# Designing a minibinder for a DUF4189 domain

The target is a DUF4189 domain-containing protein from Gammaproteobacteria.

Target sequence: MKTQHLFLFGLMSASIFAISNSAQAEYGCQAGHIPVNQGPQQVCVADYNLPHWNQTQRKKTTGYWQKTWGAIAPSPTDAILGVAESVGSKKEAEKIAIADCKAKGGTDCEVDFAYHNQCAVMIVGSKTYQNYGNATIAEATQRGLADCNQREKGCRVYYSACAKPIYHRR

Starting binder: MEVFLYFDDEEGTYILGLIDSNGKPYKSIILPFIDDLEEVEEAKEDIKSKLKFEFPDLKEDIEKVAEEIVKLLKKIIKEMEE

Predicted structure:
């Protein structure tokens, strides 16, 4: 039997009270707190390991997030890499990456990885290469090297970049 | 084991973490921005891959945890649209 839990914990500013949420709430914790599910309840708990959130930035909720794109276009025959970083559309990223690859002398340029709203790394080993996407370069690198090392030797990061979403204030 | 997920509106990413049986958070990872429901379904296999790497002790529970994460993502995305 699958059990889902919403959990009520509040470490409020000390003198006041614990926050209690209904089963309908999934988030909305105060700064420095994490929503934790415990059955029908969602609770906020303090987590000192999380990035700081500044509550003064809540006014940004009137804005919107714009997707950004990157692309990685190798020419394997020539060992050449074309890239696009942080552009407004997938098609433009792919076009730029191919053009970049060809300008460097690539003869068999092809987009291998198009990504948005995240970071990408290309891991190369002694025999193959593969692209990985995560929210951060560090995460993509750790996962990509681990995966590559299970298959072959000489694994390293050849290229990394991010195409992070852009916040637009209204 | 319980899952938590919230949106970091400064970075445009999600914070995903696990809470042990004692109610203590012990590890969290960052997921990229996802803003529509179709994208969530496409991301499930990628999420499972990241769970296998980041939380190897989950093993056979990865499918269940991934399904819970997908459910939480959908709720958050729907509430953002409201």
């Amino acid at each position: 039997m699958k059990t889902q839990h919403l959990f009520l914990f509040g470490l409020m500013s000390a003198s006041i009270f614990a926050i209690s949420n209904s089963a309908q709430a999934e988030y909305g914790c105060q700064a420095g707190h994490i929503p934790v599910n415990q059955g029908p309840q969602q609770v906020c708990v303090a987590d000192y390991n999380l990035p700081h959130w500044n509550q003064t930035q809540r006014k940004k909720t009137t804005g919107y997030w714009q997707k950004t794109w990157g692309a990685i276009a190798p020419s394997p025959t020539d060992a050449i890499l074309g890239v696009a970083e942080s552009v407004g559309s997938k098609k433009e990223a792919e076009k730029i990456a191919i053009a970049d690859c060809k300008a460097k002398g690539g003869t068999d340029c092809e987009v291998d990885f198009a990504y948005h709203n995240q970071c990408a790394v290309m891991i190369v080993g002694s025999k193959t290469y593969q692209n990985y996407g995560n929210a951060t370069i560090a995460e993509a690198t750790q996962r990509g090297l681990a995966d590559c090392n299970q298959r072959e030797k000489g694994c390293r990061v050849y290229y990394s970049a991010c195409a992070k979403p852009i916040y637009h204030r209204r | 084991m319980e899952v938590f997920l919230y949106f970091d509106d400064e970075e445009g990413t999600y914070i995903l973490g696990l809470i042990d049986s004692n109610g203590k958070p012990y590890k969290s990872i960052i997921l990229p921005f996802i803003d529509d429901l179709e994208e969530v379904e496409e991301a499930k296999e990628d999420i499972k891959s990241k769970l296998k790497f980041e939380f190897p002790d989950l093993k056979e529970d990865i499918e269940k945890v991934a399904e819970e994460i997908v459910k939480l993502l959908k709720k958050i995305i729907k509430e953002m649209e409201e």

All structures and outcomes here are computed, and none comes from experiment.

## The binder's helices and first strand

Is K71D expected to enhance or reduce affinity? Neither, so the starting binder remains the best design so far. The modelled pose moves, but this position in the binder's second helix has no steady target contact with either charge.

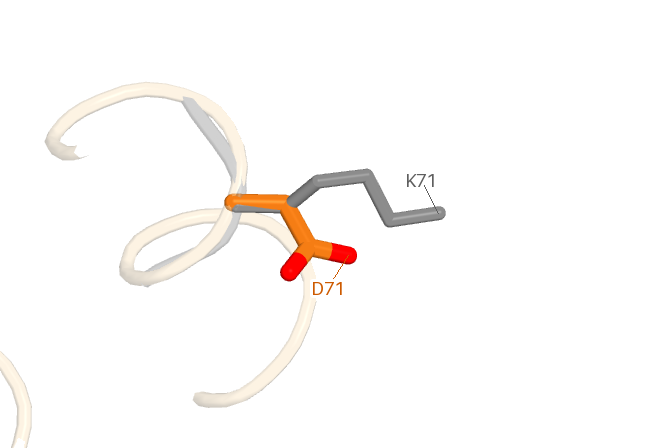
K71D, with the old binder overlaid on the new pose and no target residue near enough to draw; close-ups show old side chains in gray, new ones in orange and target residues in blue. Throughout, dashed lines are the polar contacts of just the one model drawn; the text counts only contacts that most of the models share.

Suppose you could order the V3A, E10D mutant: would it bind better or worse? Worse, by prediction. Neither position, one in the first strand and one in a loop, steadily touches the target before or after. The binder shifts, however, and its K50 loses a hydrogen bond to the backbone of target G133, so the cost may be indirect.

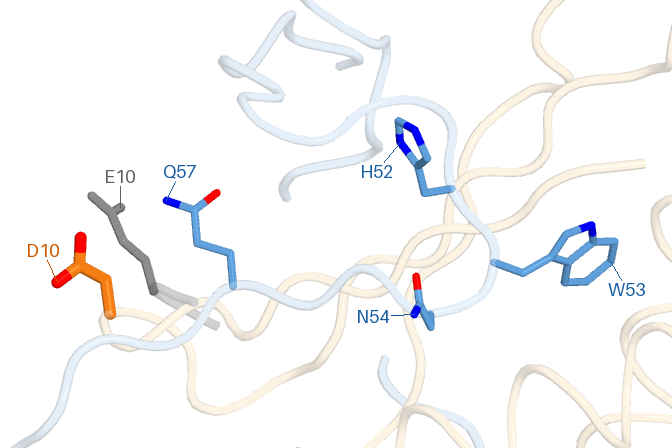
E10D, with target H52, W53, N54 and Q57.

Imagine a mutant carrying F53L, E68Q and L72A: how would its affinity compare? It is predicted to be lower. Binder F53, in the first helix, lies against target Q142, R143 and A146, contacts that leucine fails to keep. The binder moves, bringing its Q68 and, marginally, A72 against target W53, while its K50 again loses the bond to G133. Losing the broad aromatic ring is a plausible cause, though the three substitutions act together.

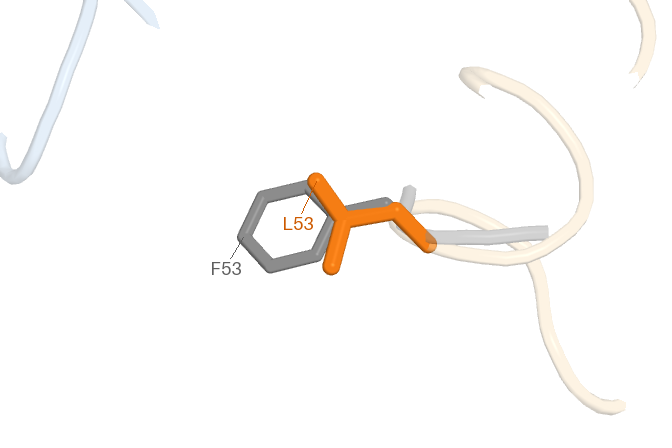
F53L, with the old binder overlaid on the new pose and no target residue near enough to draw.

Does the E2D, L72A mutant bind more or less avidly? About equally in the model, and it is not kept. Despite a shift in pose, neither position holds a steady contact before or after. This hints that L72A was not the main problem in the previous mutant.

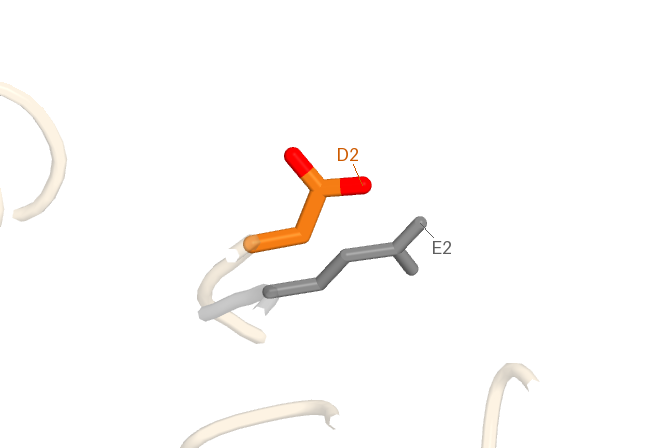
E2D, with the old binder overlaid on the new pose and no target residue near enough to draw.

Would F53Y count as affinity maturation? No, it erodes predicted affinity. Tyrosine keeps the packing against target Q142, R143 and A146 and adds a hydrogen bond to the Q142 backbone. The pose shifts, but the contacts do not explain the loss. An extra hydrogen bond is no guarantee of improvement.

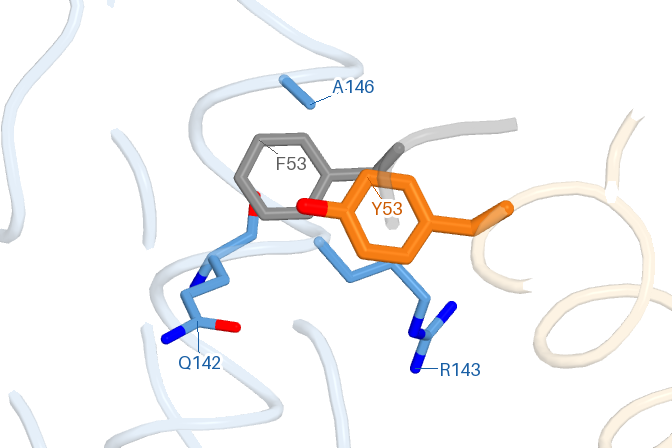
F53Y, with target Q142, R143 and A146.

How do F4W and E68L change affinity? They probably leave it unchanged, and the starting binder stays. In the first strand, binder F4 rests on target I34, whereas the larger tryptophan only grazes target A46 in a shifted pose. Binder position 68 makes no steady contact either way. The I34 contact therefore seems dispensable.

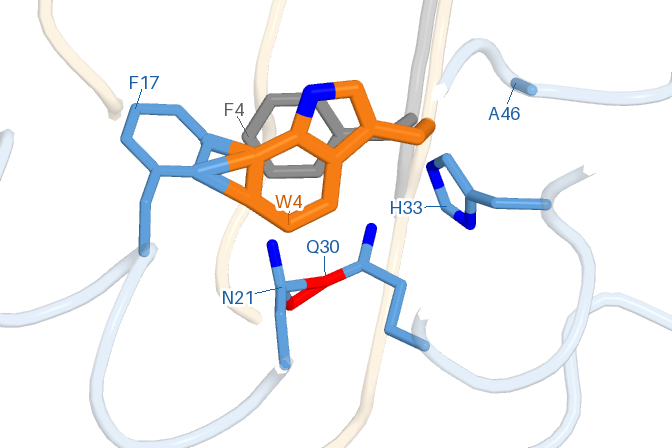
F4W, with nearby target residues including Q30, H33 and A46.

## The loop after the third strand

Are D8S, P32N and I76F together expected to enhance or reduce affinity? To reduce it. The binder's loop residue P32 sits against target Q118 and A135, and asparagine retains only Q118. Binder position 8 stays out of steady contact, while F76 gains packing on target T56 and R58. The shifted binder also forms a salt bridge from its D46 to target R143, but these gains evidently fall short.

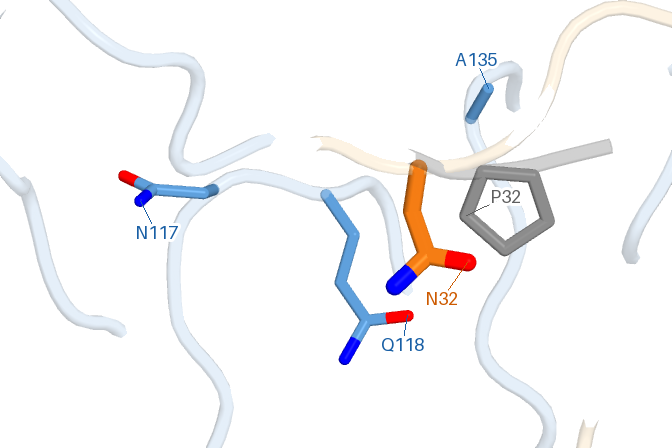
P32N, with target N117, Q118 and A135.

If you ordered P32L alone, should you expect better or worse binding? Worse, the model says. Leucine keeps proline's partners and adds target N117, but the pose changes and the neighboring binder residue F33 loses target W65 and P165. Proline restricts the backbone, so it may hold this loop in a shape that seats F33.

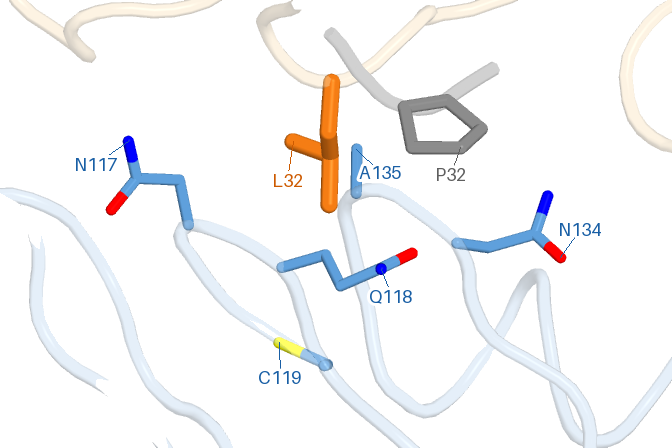
P32L, with target N117, Q118, C119, N134 and A135.

Picture a binder differing only by F33K: where would its affinity stand? Far lower, by prediction. Binder F33 nestles against target W65, N117 and P165, where tryptophan and proline offer good surfaces for an aromatic ring. With lysine, no reliable pose emerges, which suggests that a flexible, charged side chain cannot replace that packing.

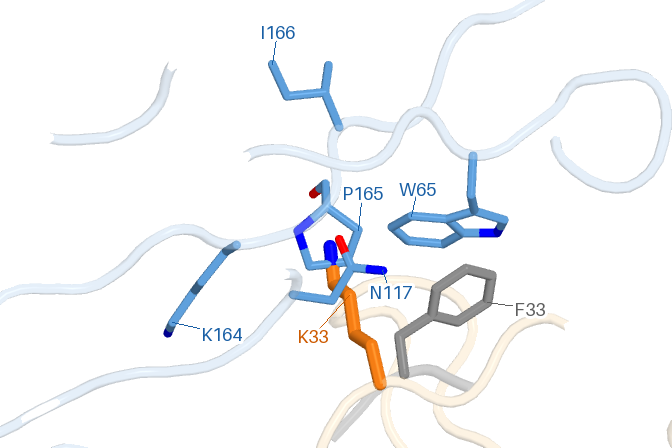
F33K laid onto the earlier design's pose, with target W65, N117, K164, P165 and I166.

## The binder's strands and second helix

Would a mutant with Y6F, D9E and K75W hold the target more or less avidly? Less avidly, as modelled. Binder Y6 lies against target I34 and L50, and phenylalanine loses both as the pose shifts. Binder position 9 trades a faint touch on target W65 for a salt bridge with R58, and binder W75 newly meets target W53. Binder K50 swaps its G133 hydrogen bond for one to target N134. No single substitution can be assigned the loss.

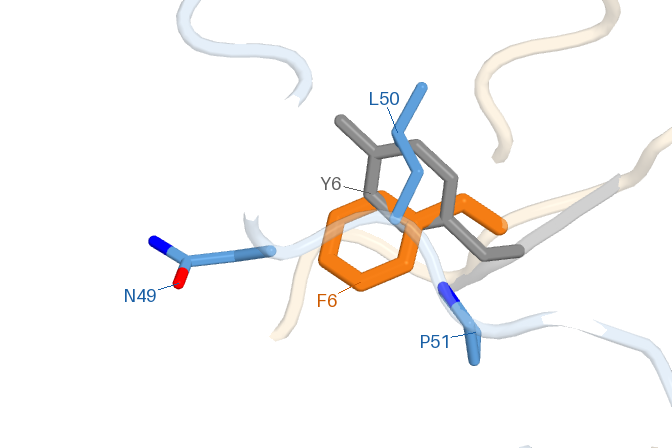
Y6F, with the old binder overlaid on the new pose, and target N49, L50 and P51.

Is E79W an affinity-maturing substitution? Yes, it is predicted to be, and this mutant becomes the best design so far. Glutamate near the end of the binder's second helix had no steady partner. Tryptophan lies against target Q57 and K60, with a backbone hydrogen bond to K60, and its broad ring plausibly suits those long side chains. The shifted binder also gains a salt bridge from its D9 to target R58. Its K50 loses the G133 bond, so that bond is not essential.

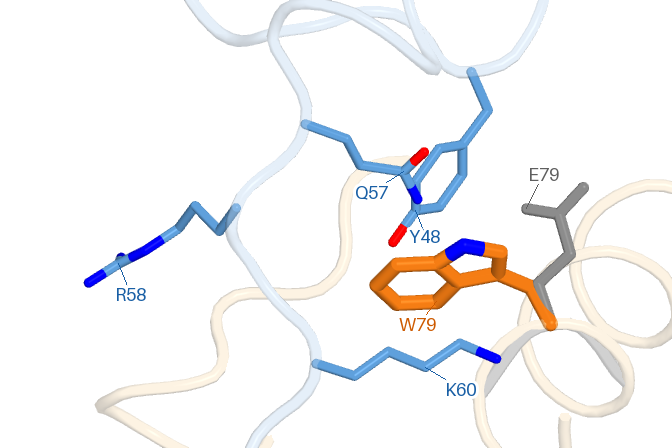
E79W, with the old binder overlaid on the new pose, and target Y48, Q57, R58 and K60.

What do I30S and D35S do to the affinity of this E79W design? Probably nothing, and they are not kept. In the binder's third strand, serine 30 gives up isoleucine's packing on target A135, keeps the backbone hydrogen bond to target E139 and adds another bond to it. Binder T13 now meets A135, perhaps compensating. Binder position 35 only brushes target K67 either way.

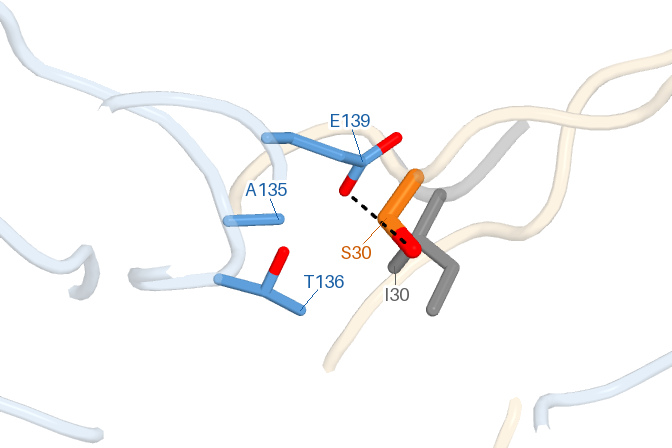
I30S, with target A135, T136 and E139.

Should F4L, Y6R and I30S together enhance or reduce affinity? They are expected to enhance it, and all three join E79W in the best design so far. Binder F4 had rested on target I34 and D47, and binder Y6 on target V45. In the new pose, L4 and R6 both lie against target W53, whose ring can suit both leucine and arginine. Binder S30 gives up A135 but keeps its backbone bond to E139. Since I30S brought no gain alongside D35S, the first strand is the likelier source, though no mutant isolates it.

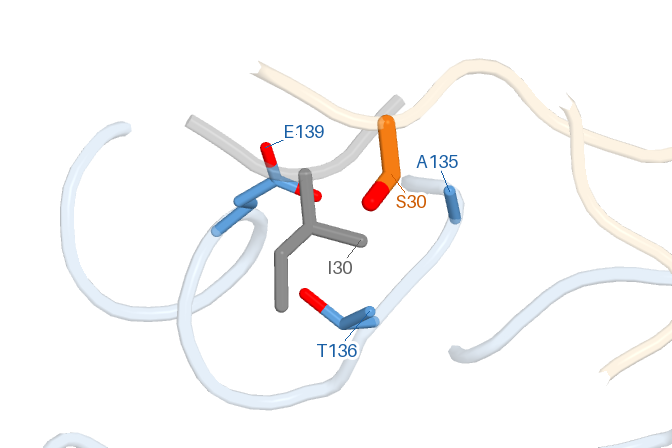
I30S, with target A135, T136 and E139.

Would you expect better or worse binding from an order that adds I76L and W79E? Better, according to the prediction, and both are carried forward. Binder L76 reaches target T56, where isoleucine had no steady contact. Restoring glutamate at binder position 79 gives up tryptophan's packing, by now on target R58, K59 and K60. Binder K50 regains its G133 bond but loses a salt bridge with target E139. Either substitution could be responsible, and the tryptophan that helped earlier is dispensable in this setting.

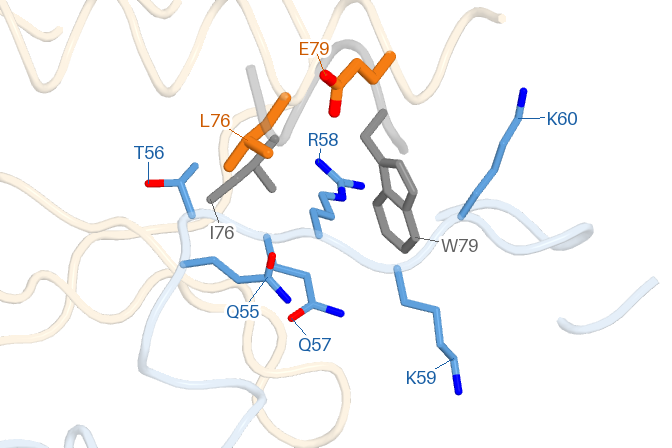
W79E and I76L, with the target stretch from Q55 to K60.

## The loop facing target W65

Imagine changing the best design so far only by F33G: how would affinity compare? It is predicted to be far lower, and the mutant is dropped. Glycine makes a backbone hydrogen bond to target N117 but has no side chain to cover W65, N117 and P165. Binder S30 also loses its bond to target E139, and binder P32 leaves target A135. As with lysine, the missing ring is the likely cause.

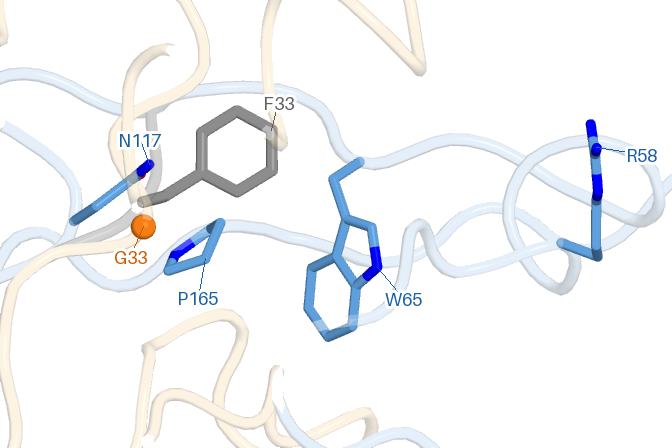
F33G, with target R58, W65, N117 and P165.

## What the target wants from a binder

The best design overall carries F4L, Y6R, I30S and I76L. It is predicted to bind far better than the starting binder, with a confidently modelled interface.

Final binder: MEVLLRFDDEEGTYILGLIDSNGKPYKSISLPFIDDLEEVEEAKEDIKSKLKFEFPDLKEDIEKVAEEIVKLLKKLIKEMEE

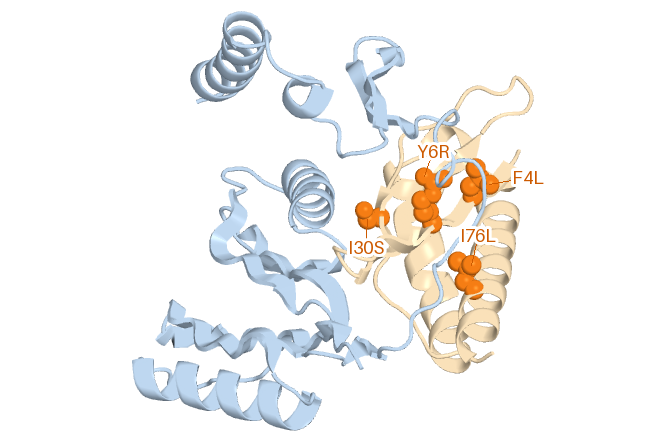
The final complex, with the target in pale blue, the binder in pale orange and side chains that differ from the start as orange spheres.

Above all, the predictions favor phenylalanine at binder position 33, against target W65, N117 and P165. They favor proline beside it at 32, on target Q118 and A135, and another phenylalanine at 53, on target Q142, R143 and A146. Binder position 30 bonds to target E139 through its backbone, so a small side chain suffices.

Along the target's Y48 to T56 stretch, the favored combination has binder L4 now on Y48, R6 on H52 and W53, and L76 on T56, although their separate contributions are unknown.

The predictions argue against lysine or glycine at binder position 33, leucine at 32 and tyrosine at 53. Asparagine at 32 and leucine at 53 are also suspect, though tested only with other substitutions. Several mutants gain contacts yet lose predicted affinity, so judge each new contact by what happens to the rest of the interface.